# Side-chain swaps in a minibinder for an S-layer homology protein

The target is an S-layer homology domain-containing protein from Eubacteriales, possibly a single domain of it.

Target sequence: FSPGSTCTQGEILTFLWRAYGSPNPSGKVSGSEYYAVPLQWARERGIISGNLVPKSPCTRSDAVTYLWKLAGSPSAKAASFSDVPASASYAGAVNWAVEQGVTAGTGGGAFSPDSTCTRGQIVSFLYRALG

Starting minibinder: MSKKKKEKIMERFKKYVESLAKELEEIFGEENKEYVEEFKESAEKLVKKIEKIDNDKEFEKAIKIGYKAAFRLYLKILLKYLQ

Modelled complex:
Amino acid sequence: FSPGSTCTQGEILTFLWRAYGSPNPSGKVSGSEYYAVPLQWARERGIISGNLVPKSPCTRSDAVTYLWKLAGSPSAKAASFSDVPASASYAGAVNWAVEQGVTAGTGGGAFSPDSTCTRGQIVSFLYRALG
Amino acid sequence: MSKKKKEKIMERFKKYVESLAKELEEIFGEENKEYVEEFKESAEKLVKKIEKIDNDKEFEKAIKIGYKAAFRLYLKILLKYLQ
Repeated sequence: FSPGSTCTQGEILTFLWRAYGSPNPSGKVSGSEYYAVPLQWARERGIISGNLVPKSPCTRSDAVTYLWKLAGSPSAKAASFSDVPASASYAGAVNWAVEQGVTAGTGGGAFSPDSTCTRGQIVSFLYRALG
Repeated sequence: MSKKKKEKIMERFKKYVESLAKELEEIFGEENKEYVEEFKESAEKLVKKIEKIDNDKEFEKAIKIGYKAAFRLYLKILLKYLQ
């Protein structure tokens, strides 16, 4: 386990897939990488698009968006961050994540939506989100 | 739901829990086996609690919650590694 390593999109989707019971997807699984089944599951759940690059870094906004969508995209009161426009596609997820206590941002009034996450940071997000 | 189907669902959940424990054993090793035992004790209580549910609807709901709860226990133990 490498907690300081940058978490990839495939890695967080695999964590989420396991948290939901490692379900078998109903559609055809493409490829043989460790994330192949999780990726198909995530696509069927509607949390990712077909253009996702599994080996790319997972950002903070990605992480909270996946969690938010898996929770059913609930409405939440607005959180005010200087770096989160109200029109951003992930703004609802940020509001939800703060309301749920998944994160409080990165300090100084910032959420840092484009910052990449370490594997340890993702474990912390998931632990708080699943409680 | 038949008794046999319920037993299959429980066996799948138990195997899932066992796989998480094995991963923790690999991460922590023998010198830190107390963390793995903490996971196993808590997960066993969860398994027994779900296994006692007779109502099919409640059982199916509890299984879904159970996967999330078991994985959350696994994450809790991993966080001790990070500290």

Every structure here is a computed model, and every binding outcome is a prediction, not a measurement.

## Mutant 1

First up are p.Glu23Leu and p.Leu78Pro. Predicted call: binding drops sharply from the starting design, our current lead. The mutant has no reliable placement on the target. Leucine cannot make the salt bridge from Glu23, in helix 1, to the target's Arg18. Proline probably distorts helix 3, where Leu78 rests against the target's Phe1 and Val123.

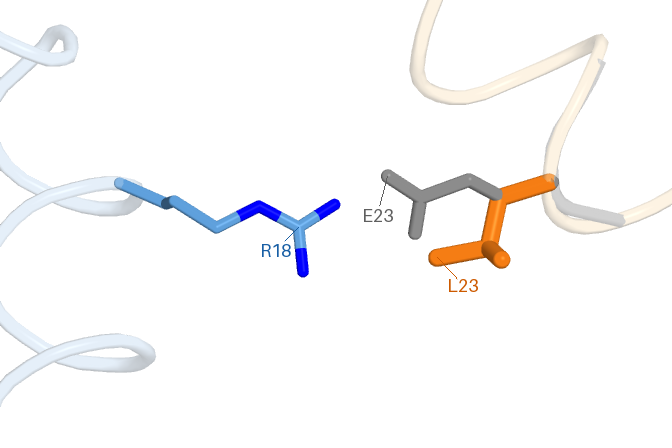
The binder's p.Glu23Leu is overlaid on the earlier pose near target Arg18, with the old side chain gray, the new one orange and target residues blue. Only one of the repeated predictions is pictured each time, with dashes for its possible hydrogen bonds; the description keeps to bonds found in a majority of the models.

## Mutant 2

For this binder, p.Tyr67Trp with p.Leu78Phe is predicted to hinder binding badly. Both helix 3 positions keep their target partners: Gly21 for Trp67, and Phe1 and Val123 for Phe78. Elsewhere, some contacts form while the binder's Lys68 and Lys76 lose the target's Tyr20 and Tyr127. The larger rings may shift how the helix sits.

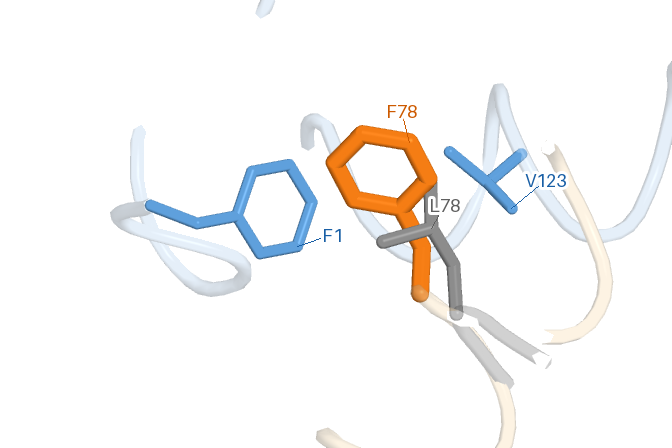
The binder's p.Leu78Phe is shown with target Phe1 and Val123.

## Mutant 3

Against the current lead, p.Phe71Arg with p.Leu78Met likely loses on binding. Phe71, in helix 3, lies against the target's Phe15, Arg18 and Ala19. Arginine hydrogen-bonds to the target backbone at Ala19 and Leu130 but gives up the other two partners. Although Met78 picks up the target's Phe15, a charged side chain seems a poor substitute for the ring.

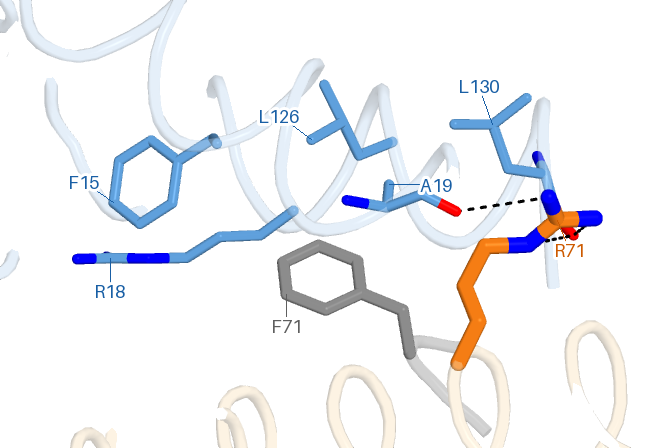
The binder's p.Phe71Arg is shown with target Phe15, Arg18, Ala19, Leu126 and Leu130.

## Mutant 4

Together, p.Arg12Met, p.Phe71Arg and p.Lys76Met are likely a major setback. Arg71 makes the same trade as before. In helix 1, Met12 cannot replace arginine's hydrogen bonds to the target backbone at Gly21 and Ser22. In helix 3, Met76 only grazes the target's Tyr127, which lysine leaned on. These losses may add up.

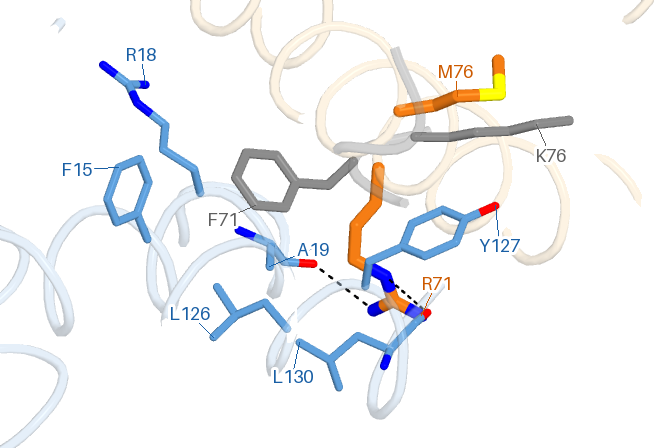
The binder's p.Phe71Arg and p.Lys76Met are shown with target residues including Phe15, Ala19, Tyr127 and Leu130.

## Mutant 5

Next come p.Leu20Asn, p.Ile27Met and p.Arg72Phe. The call: much worse predicted binding. Helix 1 gains hydrogen bonds, from Asn20 to the target's Arg18 and from the Met27 backbone to the target's Phe1. In helix 3, however, Arg72 bonds to the backbone of the target's Tyr127 and touches that residue, Leu130 and Gly131. Phenylalanine keeps only Gly131, a plausible source of the decline.

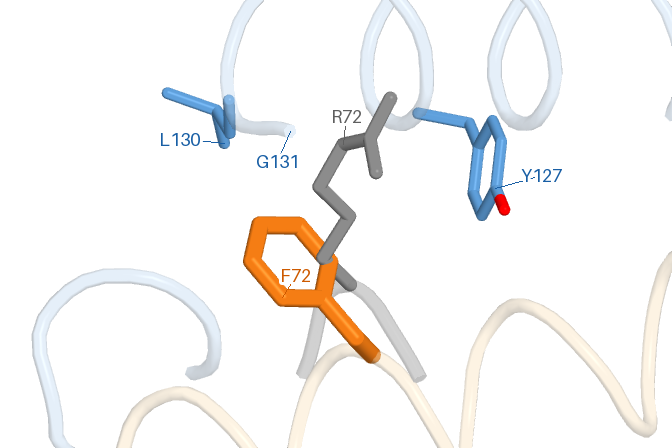
The binder's p.Arg72Phe is shown with target Tyr127, Leu130 and Gly131.

## Mutant 6

Now for p.Asn55Asp and p.Lys68Ile. Predicted call: enhanced binding, making this the current lead. Loop position 55 has no lasting target contact either way. In helix 3, Ile68 keeps lysine's contact with the target's Tyr20 and adds Leu130, though the binder's Arg12 loses its bond to the target's Gly21. A branched hydrocarbon plausibly suits those hydrophobic neighbours, but the swaps are not tested separately.

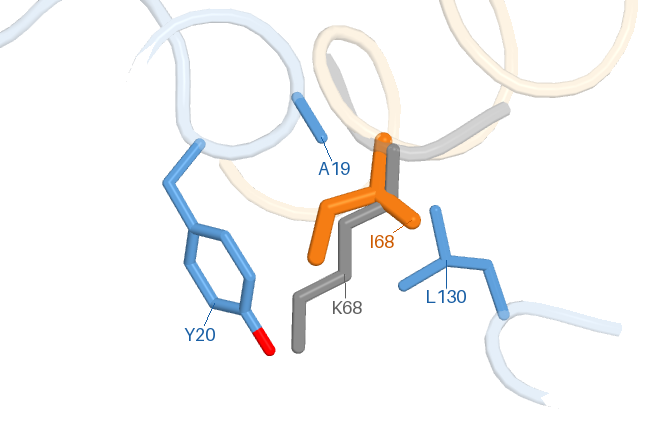
The binder's p.Lys68Ile is shown with target Ala19, Tyr20 and Leu130.

## Mutant 7

For this binder, p.Tyr16Asn with p.Tyr74Glu is expected to hinder binding severely. Tyr16, in helix 1, hydrogen-bonds to the backbone of the target's Arg18 and touches Arg18 and Gly21. Asparagine, perhaps too short, only brushes the target's Ser22. In helix 3, Glu74 loses tyrosine's faint contact with the target's Arg18, and the binder's Leu78 and Tyr81 both leave the target's Phe1.

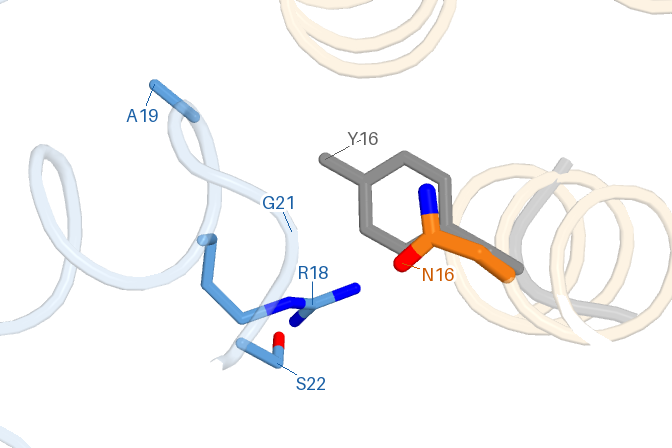
The binder's p.Tyr16Asn is shown with target Arg18, Ala19, Gly21 and Ser22.

## Mutant 8

Against the current lead, p.Phe71Trp with p.Arg72Ser likely loses on binding by a wide margin. The model cannot settle on a bound arrangement. Tryptophan may be too large for the site by the target's Phe15 and Ala19, while serine is probably too short to span the target's Tyr127, Leu130 and Gly131.

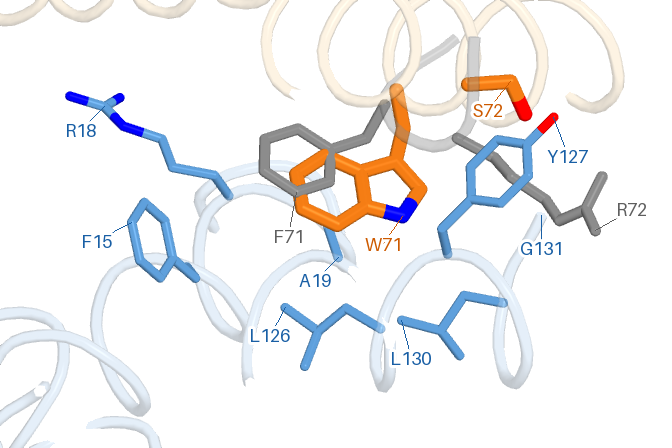
The binder's p.Phe71Trp and p.Arg72Ser are shown with target residues including Phe15, Ala19, Tyr127 and Leu130.

## Mutant 9

The pair p.Ser19Asp and p.Leu82Met is likely an improvement, and becomes the current lead. Position 19, in helix 1, makes no stable target contact before or after. At the end of helix 3, Met82 touches the target's Phe1, Pro3 and Gly120 just as leucine did, while the binder's Tyr81 loses Pro3. Flexible methionine might fit more comfortably, but the contacts do not explain the gain.

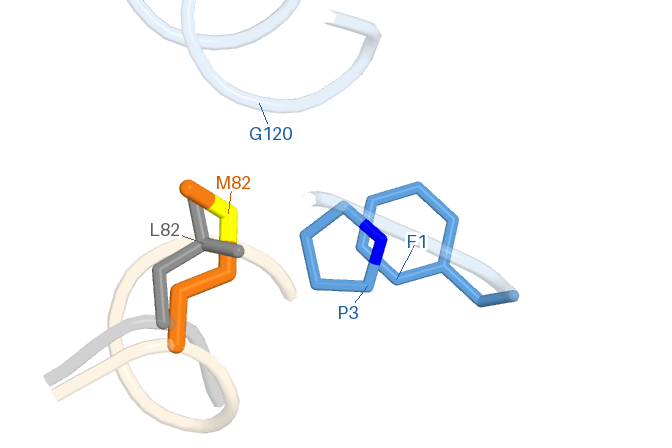
The binder's p.Leu82Met is shown with target Phe1, Pro3 and Gly120.

## Mutant 10

Here we have p.Tyr16Glu, p.Leu75Ala and p.Met82Gln. The call: worse predicted binding. Glu16 trades a backbone hydrogen bond for a salt bridge with the target's Arg18. Midway along helix 3, Ala75 keeps the target's Tyr127 but loses Val123 and Leu126. Polar Gln82 retains only the target's Pro3. The lost hydrophobic contact probably outweighs the new charge pair.

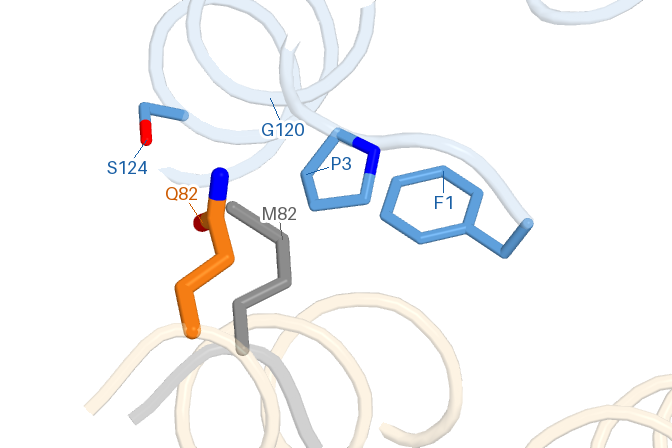
The binder's p.Met82Gln is shown with target Phe1, Pro3, Gly120 and Ser124.

## Mutant 11

This mutant carries p.Arg72Tyr and p.Leu75Trp. Predicted call: greatly reduced binding. No dependable complex emerges. Tryptophan may overfill leucine's place against the target's Val123, Leu126 and Tyr127, and a rigid tyrosine may not reproduce Arg72's reach to the target backbone.

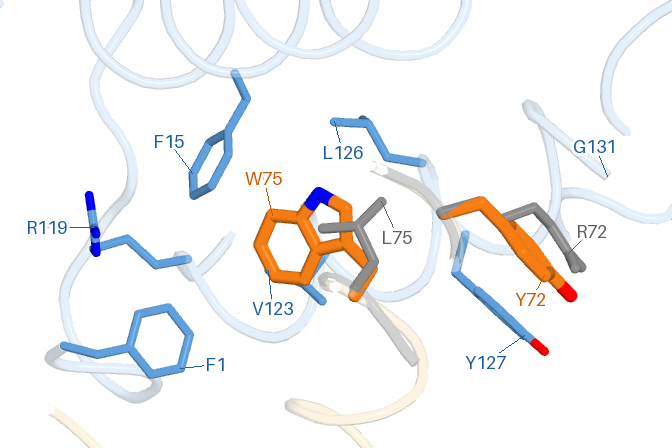
The binder's p.Leu75Trp and p.Arg72Tyr are overlaid on the earlier pose near target Val123, Leu126, Tyr127 and Gly131.

## Mutant 12

For this binder, combining p.Tyr16Gln, p.Phe28Tyr and p.Glu31Lys is predicted to help binding, so all three enter the current lead. Gln16 gives up the ring's packing but keeps the hydrogen bond to the target's Arg18 backbone and adds one to Ser22. Glutamine is longer than asparagine and, unlike glutamate, can donate hydrogen bonds, which may explain the fit. Tyr28 in helix 1 and Lys31 in a loop stay off the target, though either could contribute indirectly.

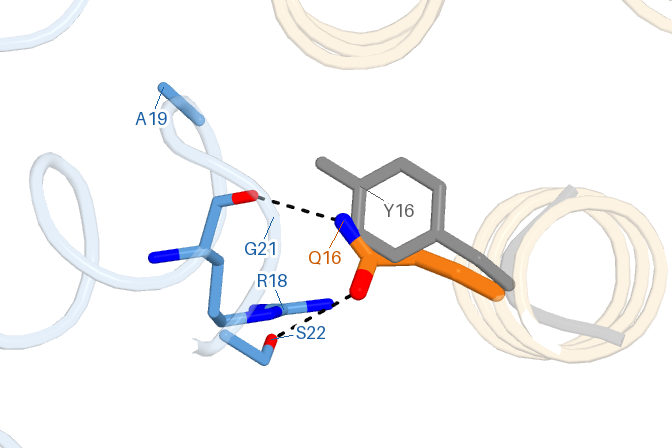
The binder's p.Tyr16Gln is shown with target Arg18, Ala19, Gly21 and Ser22.

## Mutant 13

Against the current lead, p.Arg12His with p.Arg72His and p.Tyr74Val likely loses heavily on binding. His72 preserves arginine's contacts, so the trouble may lie elsewhere. The shorter His12 merely skims the target's Gly21 and Ser22, without arginine's backbone bonds. Val74 loses tyrosine's light touch on the target's Phe15 and Arg18.

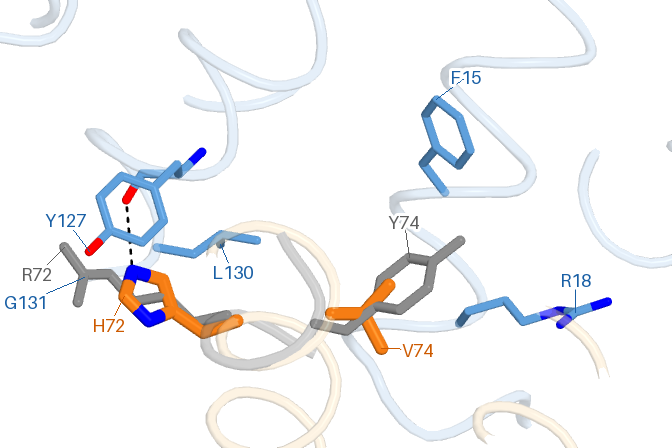
The binder's p.Arg72His and p.Tyr74Val are shown with target Phe15, Arg18, Tyr127, Leu130 and Gly131.

## Mutant 14

Together, p.Ile53Val, p.Ile65Lys and p.Arg72Lys are likely a wash, and the current lead stays. Positions 53, in a loop, and 65, in helix 3, do not engage the target. Lys72 touches less of it than arginine, but hydrogen-bonds to its backbone at Tyr127 and Leu130. Another long, positive side chain apparently serves here.

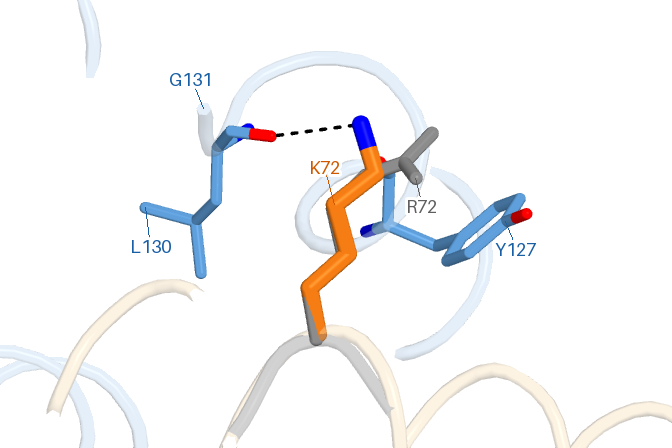
The binder's p.Arg72Lys is shown with target Tyr127, Leu130 and Gly131.

## Mutant 15

Next are p.Val17Ala, p.Glu25Lys and p.Lys33Pro. The call: no real difference in predicted binding, so none is kept. The first two sit in helix 1 and the third in helix 2. None holds a target contact before or after, which probably explains why even a charge reversal and a proline are tolerated.

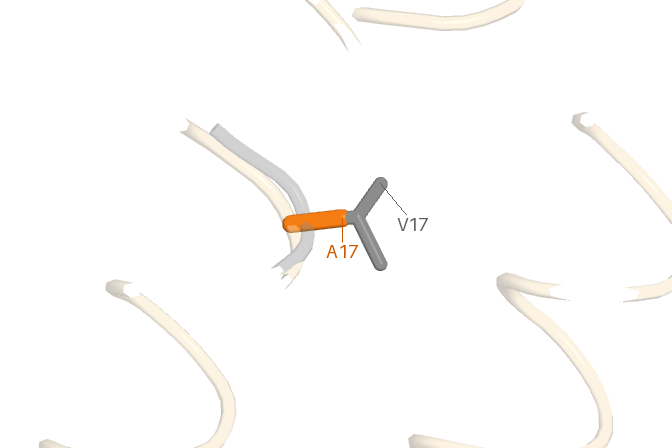
The binder's p.Val17Ala is shown with no target residue close enough to draw.

## Mutant 16

This time the swaps are p.Glu23Met and p.Ile27Arg. Predicted call: far weaker binding. Met23 touches the target's Arg18 but cannot pair with its charge. Arg27 still meets the target's Phe1, while the binder's Tyr81 loses it. The missing salt bridge and a new charge beside that hydrophobic ring are both plausible causes.

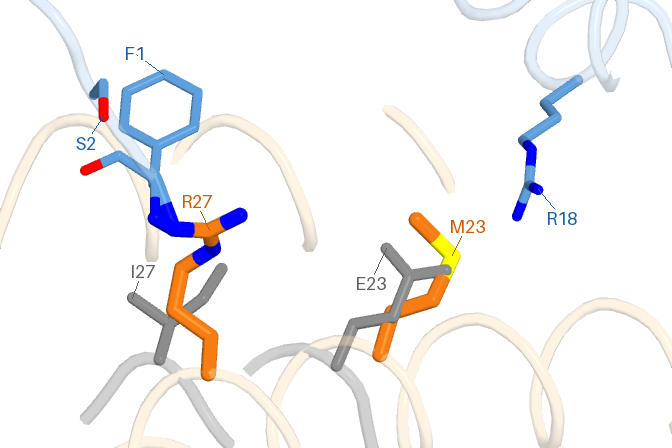
The binder's p.Ile27Arg and p.Glu23Met are shown with target Phe1, Ser2 and Arg18.

## Mutant 17

For this binder, p.Phe71Ile with p.Leu75Glu and p.Lys76Leu is expected to hinder binding drastically. How the mutant would sit on the target is uncertain. Glu75 would put a charge against the target's hydrophobic Val123 and Leu126, which is probably costly. Ile71 also removes the ring beside the target's Phe15, and Leu76 replaces the lysine lying along the target's Tyr127.

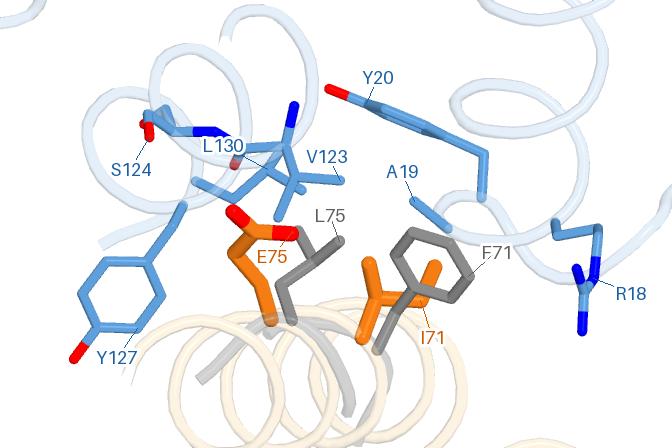
The binder's p.Leu75Glu and p.Phe71Ile are overlaid on the earlier pose near target Ala19, Val123, Tyr127 and Leu130.

## Mutant 18

Against the current lead, p.Leu20Trp with p.Ile68Tyr and p.Leu75Trp likely loses on binding by a long way. The model finds no convincing docking. Large rings replace compact side chains near the target's Arg18, Tyr20 and Val123, respectively. Crowding is a reasonable guess, though no single swap can be blamed.

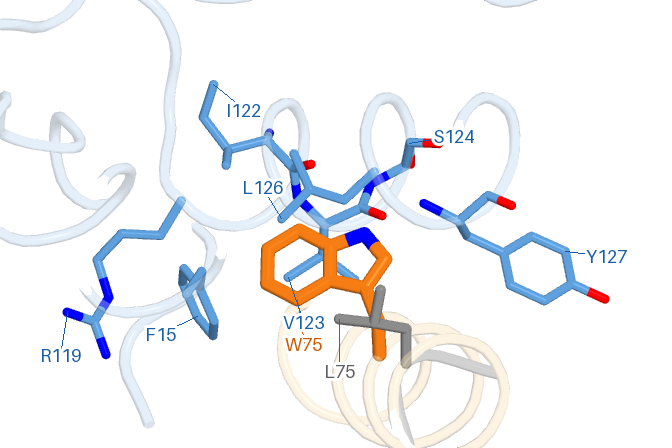
The binder's p.Leu75Trp is overlaid on the earlier pose near target Phe15, Val123, Leu126 and Tyr127.

## What this target wants

The best design is mutant 12, with a confidently modelled interface and far better predicted binding than the start. It carries p.Tyr16Gln, p.Ser19Asp, p.Phe28Tyr, p.Glu31Lys, p.Asn55Asp, p.Lys68Ile and p.Leu82Met.

Final minibinder: MSKKKKEKIMERFKKQVEDLAKELEEIYGEKNKEYVEEFKESAEKLVKKIEKIDDDKEFEKAIKIGYIAAFRLYLKILLKYMQ

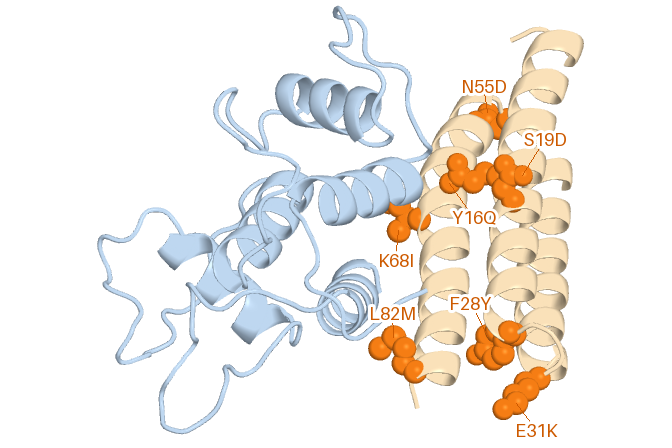
The final complex shows the target in pale blue and the binder in pale orange, with side chains changed from the start as orange spheres.

Every mutant combines swaps, so preferences at single positions are inferences. On helix 3, the predictions favor a closely fitted hydrophobic face: Ile68 against the target's Tyr20 and Leu130, Phe71 against its Phe15 and Ala19, and Leu75, Leu78 and Leu79 around its Val123. The binder's Ile27, Tyr81 and Met82 gather at the target's Phe1.

Around that face, the predictions favor polar side chains with reach. On helix 1, Arg12 bonds to the target backbone at Gly21 and Ser22, Gln16 bonds to the target's Arg18 backbone and Ser22, and Glu23 pairs with that arginine's charge. On helix 3, arginine or lysine at position 72 holds the backbone of the target's Tyr127.

The predictions argue against larger rings, charges or proline within the hydrophobic face, against trimming Leu75, and against giving up the polar links at binder positions 12, 16, 23 and 72.